The target was an ArsR family transcriptional regulator.

Target sequence: MDDDQLDAIFQALSNPTRRALIEELATGPANVTELAEPHDMSLAAVSKHLQVLADAGLIEVEQDGRVRQCHLEAAPLSVAFSWLTQYRVFWEDRLDALADHLEHETND

Starting nanobody sequence: EVQLVESGGGLVQPGRSLTLSCAASGFGSSIFGTGWYRQAPGKQRELVAAIVLDKTNYADSVKGRFTISRDNAKNSIYLQMNSLRPEDTALYYCAAFTLREFKLYWGQGTQVTVSS

Modelled complex:
């Protein structure tokens, strides 16, 4: 995954409404009306959020008769998760070293 | 309070199997991603296996030998480790990510030692 796509994924995930929409879609496909109900938002506002998710590759929209169904795309999410956990491991090593240093400074 | 508690580690001979369990509790929202990581002495923590939605990922070194699974009813994540090798010796950590909170959580680890 290149830096531009990774940036788009995390920018899409930076908004709590979009994260809630993803969480709802994790339980199964849903249409715009079903996704708008819990958020007390207009269909237009929810559709704009869904477009940001689609542009980032995080959802796919399929035509199911007259209704458009939204589906999560697991592959970009798996990459984002792997990046987060890899970054956290790197960060945690530095935090552990700092904690050991502070412990020696304060306990001594 | 959010907790991840690993269990199932131990000392085993090469070629044997172990099942690690990770019990998750205190989470206020669904666990979006989960996985197992391991850290051998003097090495960096590395991914072993992960689940995000219905997709699993494995480190190349464990493909075909290890299987990750999740039981949502029990809030538990498992790692079945078959055909264990000495190089699998490590402290194994469970990780969970909650999308709503955008937070990553780690357990304390369970030791797996593979020795002939």
């Amino acid at each position: 995954m290149d830096d531009d796509q990774l940036d788009a994924i995390f920018q899409a995930l930076s908004n709590p409404t979009r994260r809630a929409l993803i969480e709802e879609l994790a339980t199964g496909p849903a249409n715009v009306t079903e996704l708008a109900e819990p958020h007390d938002m207009s269909l237009a506002a929810v559709s704009k959020h869904l477009q940001v998710l689609a542009d980032a590759g995080l959802i796919e929209v399929e035509q199911d008769g007259r209704v458009r169904q939204c589906h999560l795309e697991a592959a970009p999410l798996s990459v984002a998760f792997s990046w987060l956990t890899q970054y956290r491991v790197f960060w945690e090593d530095r935090l552990d070293a700092l904690a050991d240093h502070l412990e020696h400074e304060t306990n001594d | 309070e959010v907790q991840l508690v690993e269990s199932g580690g131990g000392l085993v001979q090469p070629g044997r199997s172990l099942t690690l369990s990770c019990a998750a509790s205190g989470f206020g929202s669904s666990i979006f991603g989960t996985g197992w990581y391991r850290q051998a002495p003097g090495k960096q923590r590395e991914l072993v296996a992960a689940i995000v939605l219905d997709k699993t990922n494995y480190a190349d070194s464990v493909k075909g030998r290890f299987t990750i699974s999740r039981d949502n009813a029990k809030n538990s994540i498992y790692l079945q480790m078959n055909s264990l090798r000495p190089e699998d010796t490590a402290l194994y950590y469970c990780a969970a990510f909650t999308l709503r909170e955008f937070k990553l959580y780690w357990g304390q680890g369970t030791q797996v030692t593979v020795s002939s």

Every structure, and every call on whether binding rose, fell or held, was computed rather than measured.

Variant 1 swapped the binder's Gly33 to Met and Leu99 to Gln, and what that did to predicted binding was weaken it sharply. In CDR3, Leu99 had rested against target Arg19 and Ile22, while Gly33 in CDR1 had grazed target Phe81. No reliable pose emerged, but lost hydrophobic packing or crowding could have been responsible. The starting design stayed the template.

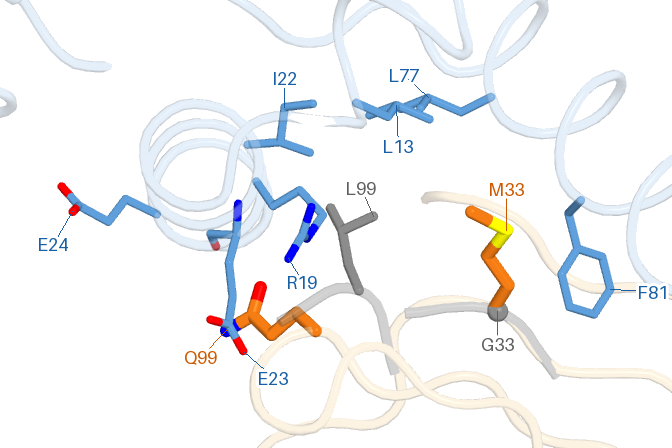
Leu99 to Gln and Gly33 to Met, laid onto the template's pose, with old side chains gray, new ones orange and target residues, including Arg19, Ile22 and Phe81, blue. Throughout, dashed lines are the polar contacts of just the one model drawn; some don't hold up in repeat predictions, and the text doesn't count them.

I called variant 2, Phe32 to Ile with Val52 to Asn, a predicted loser for binding. Phe32 in CDR1 had met target Ile22 and Leu77, and Val52 in CDR2 had met target Leu77, Ser78 and Phe81. The new arrangement was uncertain, though a smaller side chain and a polar amide plausibly suited this largely greasy surface less well.

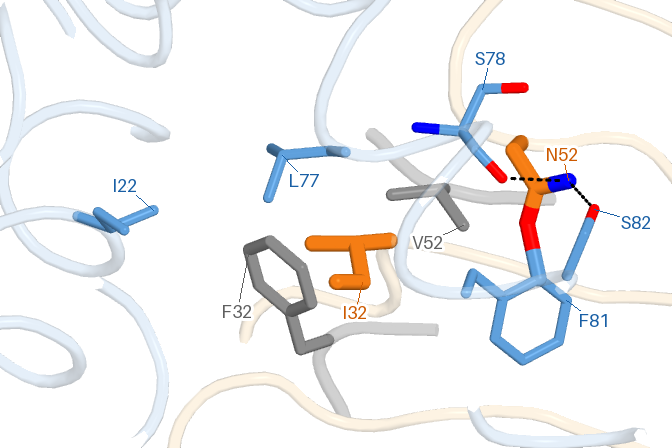
Phe32 to Ile and Val52 to Asn, with target Ile22, Leu77, Ser78 and Phe81.

Carrying Thr34 to Tyr and Leu53 to Gly, variant 3 was predicted to bind more weakly than the template. It could not be placed confidently. Thr34 in CDR1 had only brushed target Phe81, whereas Leu53 in CDR2 had covered target Ala26, Leu72 and Ala74, which glycine may have left bare.

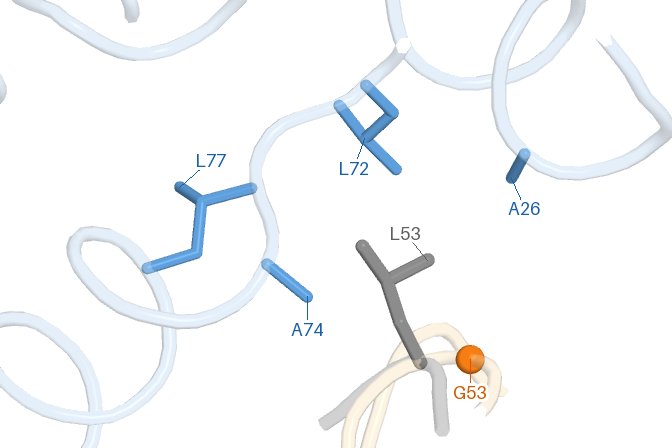
Leu53 to Gly, with target Ala26, Leu72, Ala74 and Leu77.

My read on variant 4, Arg100 to Lys, was no real difference in predicted affinity. The CDR3 arginine had touched target Ala20 and formed a salt bridge with Glu23. Lysine kept the charge but hardly reached the target, while binder Leu99 gained contact with target Glu23, perhaps compensating. The swap was not kept.

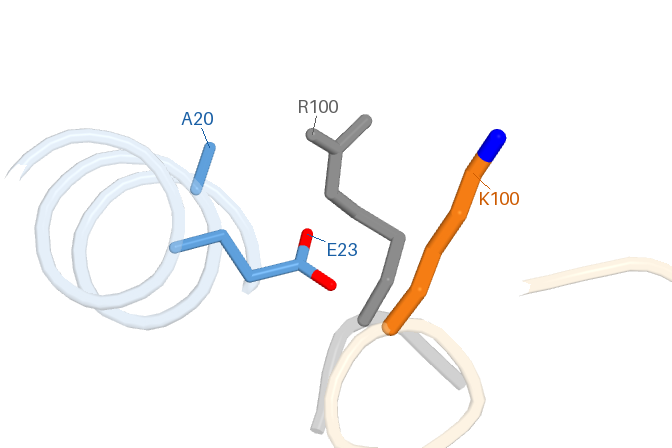
Arg100 to Lys, with target Ala20 and Glu23.

Variant 5, Val52 to Ile with Phe97 to Tyr, was evaluated for binding, and the computed call was unfavorable. Val52 and the CDR3 residue Phe97 had both leaned on target Phe81, with Phe97 also reaching target Leu84. Without a dependable pose, crowding by isoleucine and burial of the tyrosine hydroxyl remained guesses.

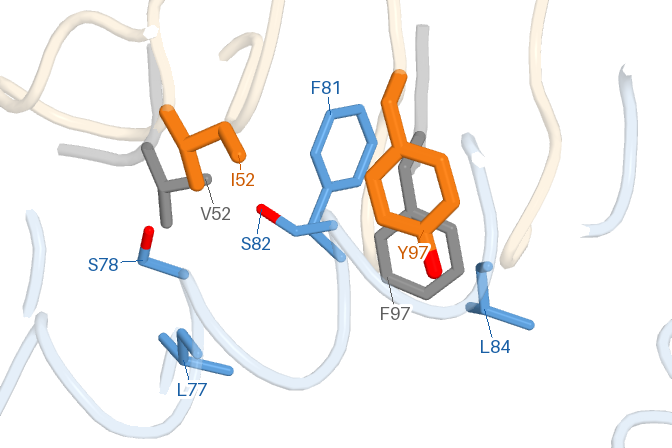
Val52 to Ile and Phe97 to Tyr, with target Leu77, Phe81 and Leu84.

For predicted binding, Thr34 to Leu with Leu104 to Tyr, variant 6, was harmful. Leu104 in CDR3 had lain against target Thr85, and a ring may have fitted poorly there. The model gave no trustworthy placement, and the two swaps could not be separated.

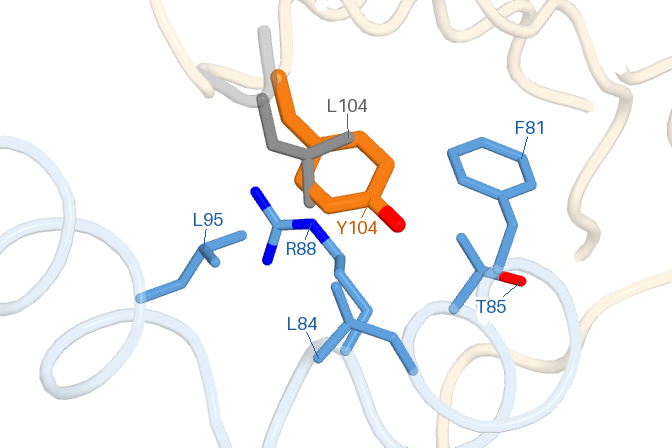
Leu104 to Tyr, with target Phe81, Leu84, Thr85 and Arg88.

What Ser29 to Lys and Phe97 to Tyr did in variant 7 was weaken modelled binding. Ser29 in CDR1 had only skimmed target Glu23. The pose was unresolved, but a second loss involving Tyr97 suggested that a hydroxyl was unwelcome beside target Phe81 and Leu84.

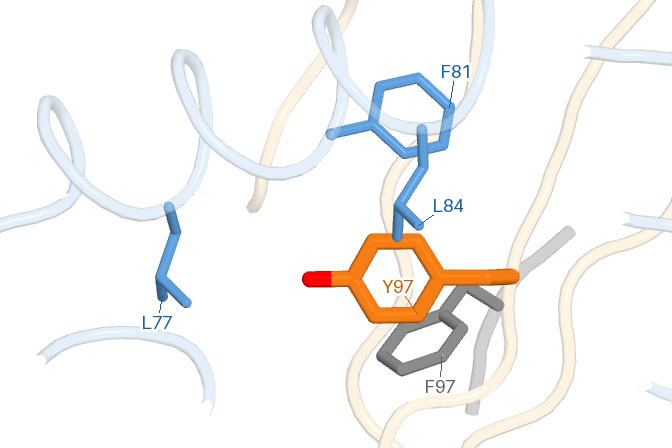
Phe97 to Tyr, with target Leu77, Phe81 and Leu84.

I called variant 8, Gly33 to Ala with Thr34 to Met, neutral for predicted binding. The new methyl at position 33 settled against target Phe81, Met34 found no steady partner, and binder Asn57 gained a hydrogen bond to target Ser78. These added contacts brought no evident benefit, and the template stood.

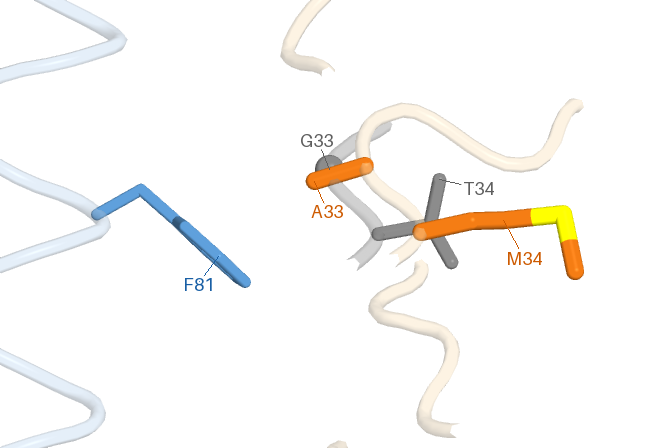
Gly33 to Ala and Thr34 to Met, with target Phe81.

With Phe97 to Ile and Leu99 to Gln, variant 9 was expected to be a weaker binder than the template. No convincing complex formed in the model. The pair removed a ring from beside target Phe81 and made the partner of target Ile22 polar, probably eroding the hydrophobic grip of CDR3.

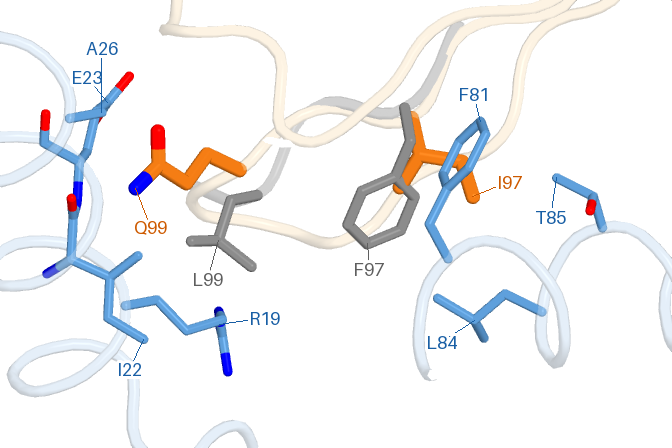
Phe97 to Ile and Leu99 to Gln, laid onto the template's pose, with target Arg19, Ile22, Phe81 and Leu84.

My read on variant 10, Ser29 to Lys with Phe102 to Ile, was a loss in predicted affinity. Phe102 in CDR3 had spanned target Phe10, Leu13 and Arg19. Isoleucine may have been too small for that job, although the pose was uncertain and Lys29, present in two losses, could have contributed.

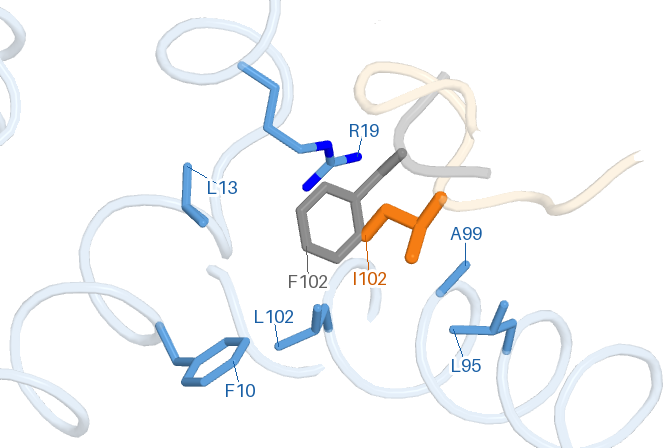
Binder Phe102 to Ile, with target Phe10, Leu13 and Arg19.

Variant 11, Ser30 to Arg with Leu99 to Ile, was evaluated, and the computed call on binding was favorable. Ser30 in CDR1 had scarcely met target Glu23; arginine lay against both Glu23 and Ala26 and made a backbone hydrogen bond with Glu23. Ile99 kept leucine's contacts, including a backbone hydrogen bond to target Arg19, and added target Leu77. Nearby, binder Phe32 gained target Glu23 and Ala26, while binder Leu53 traded target Ala26 for Leu77. Broader packing probably explained the gain, and both swaps entered the template.

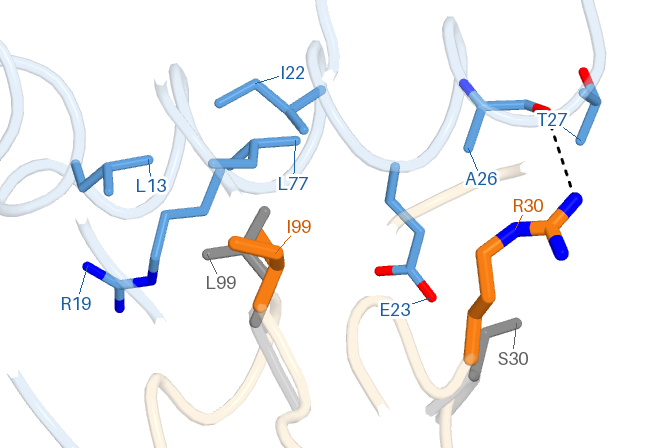
Ser30 to Arg and Leu99 to Ile, with target Arg19, Ile22, Glu23, Ala26 and Leu77.

For modelled binding, Leu53 to Ile with Ile99 to Trp, variant 12, was very harmful. Ile53 kept the same partners as leucine. Trp99 retained the backbone hydrogen bond and reached target Leu13 and Ala80, but stopped packing against target Arg19 and Ile22, and binder Leu104 lost target Leu84. The bulky ring may have unseated CDR3.

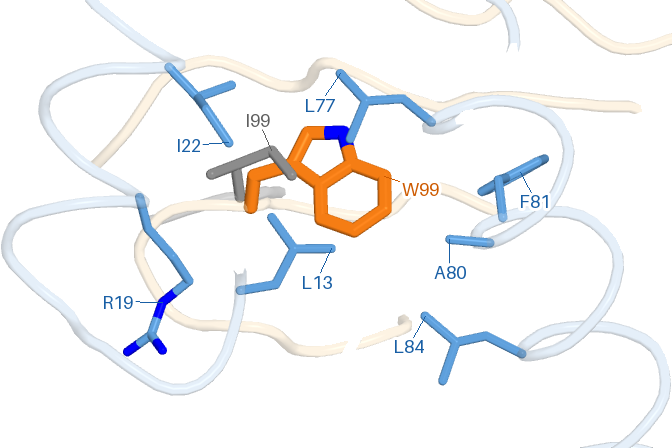
Ile99 to Trp, with target Leu13, Arg19, Ile22, Leu77 and Ala80.

What Arg30 to Glu and Arg100 to Ser did in variant 13 was greatly weaken predicted binding. Glu30 made only glancing contact with target Glu23, and Ser100 offered that residue a hydrogen bond in place of a salt bridge. Removing two positive charges and adding a negative one beside a carboxylate was probably costly.

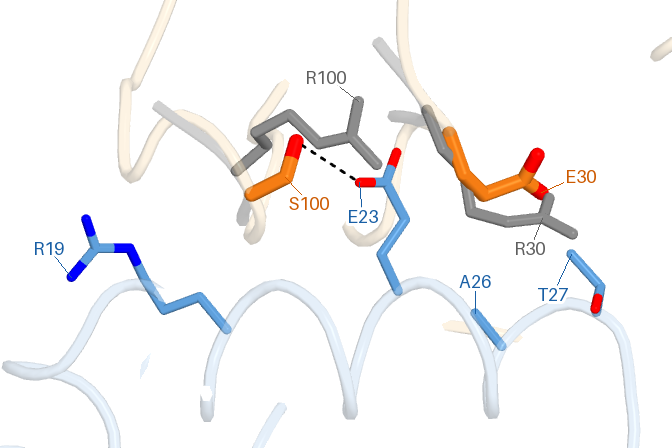
Arg30 to Glu and Arg100 to Ser, with target Arg19, Glu23 and Ala26.

I called variant 14, Phe32 to Asn with Leu53 to Gly, a heavy loser for predicted binding. Together the old side chains had covered target Ile22, Glu23, Ala26, Leu72, Ala74 and Leu77. No credible pose remained, presumably because an amide and a glycine could not replace so much nonpolar surface.

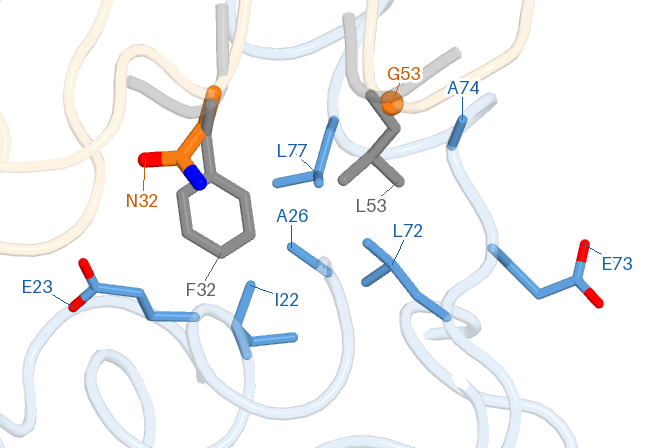
Phe32 to Asn and Leu53 to Gly, with target Ile22, Ala26, Leu72 and Leu77.

Carrying Arg100 to Lys, variant 15 was predicted to be a stronger binder than the template. Lysine kept a backbone hydrogen bond to target Arg19 and exchanged the salt bridge with target Glu23 for a backbone hydrogen bond, while binder Arg30 lost its own bond to that glutamate. These contacts did not clearly explain the gain. The same swap had been neutral in variant 4, so its value apparently depended on binder Arg30, Ile99 or both. Lys100 joined the template.

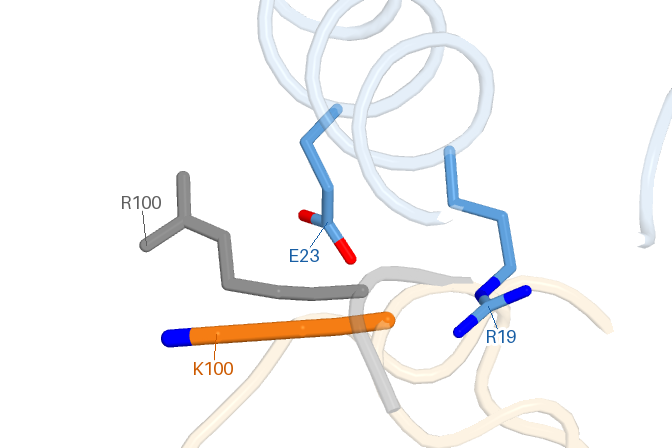
Arg100 to Lys, with target Arg19 and Glu23.

My read on variant 16, Val52 to Thr with Phe97 to Trp, was a gain in predicted affinity. Thr52 held target Leu77 and Ser78 but released Phe81. Trp97 kept target Phe81 and Leu84 and added Leu13, Leu77 and Ala80. The larger ring plausibly filled hydrophobic space between the helices, though neither swap was tested alone. Both were kept.

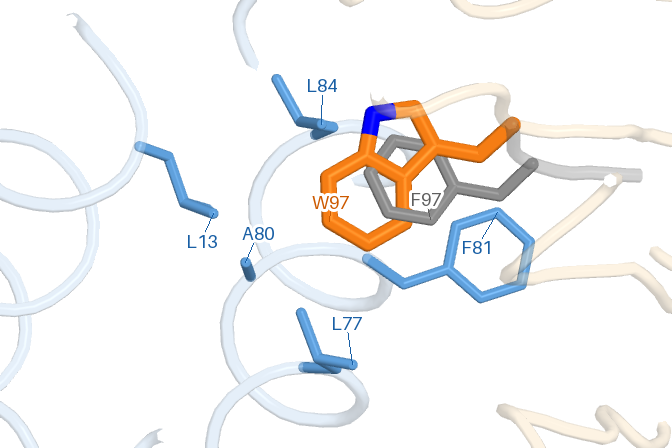
Phe97 to Trp, with target Leu13, Leu77, Ala80, Phe81 and Leu84.

Variant 16 was the best overall and was predicted to bind far better than the start. It carried Ser30 to Arg, Val52 to Thr, Phe97 to Trp, Leu99 to Ile and Arg100 to Lys, and its interface was modelled with confidence.

Final sequence: EVQLVESGGGLVQPGRSLTLSCAASGFGSRIFGTGWYRQAPGKQRELVAAITLDKTNYADSVKGRFTISRDNAKNSIYLQMNSLRPEDTALYYCAAWTIKEFKLYWGQGTQVTVSS

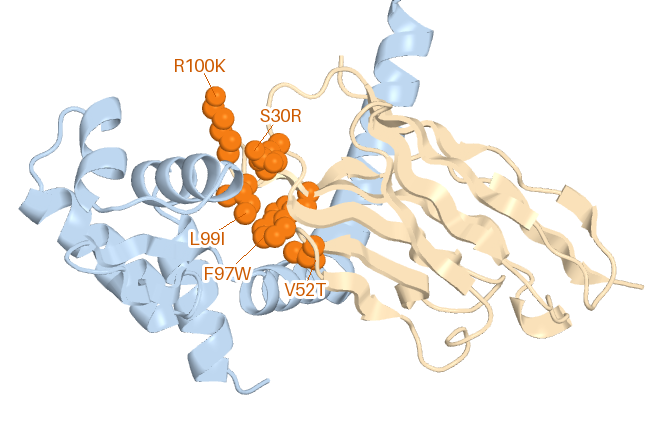
The whole final complex, with the target pale blue, the binder pale orange and side chains that differ from the start as orange spheres.

The predictions favored broad hydrophobic cover of the target's helices. On the binder, that meant a large aromatic at 97 against target Leu77, Phe81 and Leu84, a branched aliphatic at 99 against target Arg19 and Ile22, Phe32 beside target Ile22, Leu53 beside target Leu72, and Phe102 over target Phe10 and Leu13. They also favored a compact residue at binder position 52 and positive side chains at 30 and 100, near target Glu23. Polar links completed the final model, joining binder Tyr37, Arg45 and Asn57 to target Thr85, Asp93 and Ser78, respectively.

On the evidence of paired swaps, the predictions disfavored shrinking binder residues 32, 53, 97 or 102, placing tyrosine at 97 or 104, putting glutamine or tryptophan at 99, and making the surface that faced target Glu23 acidic.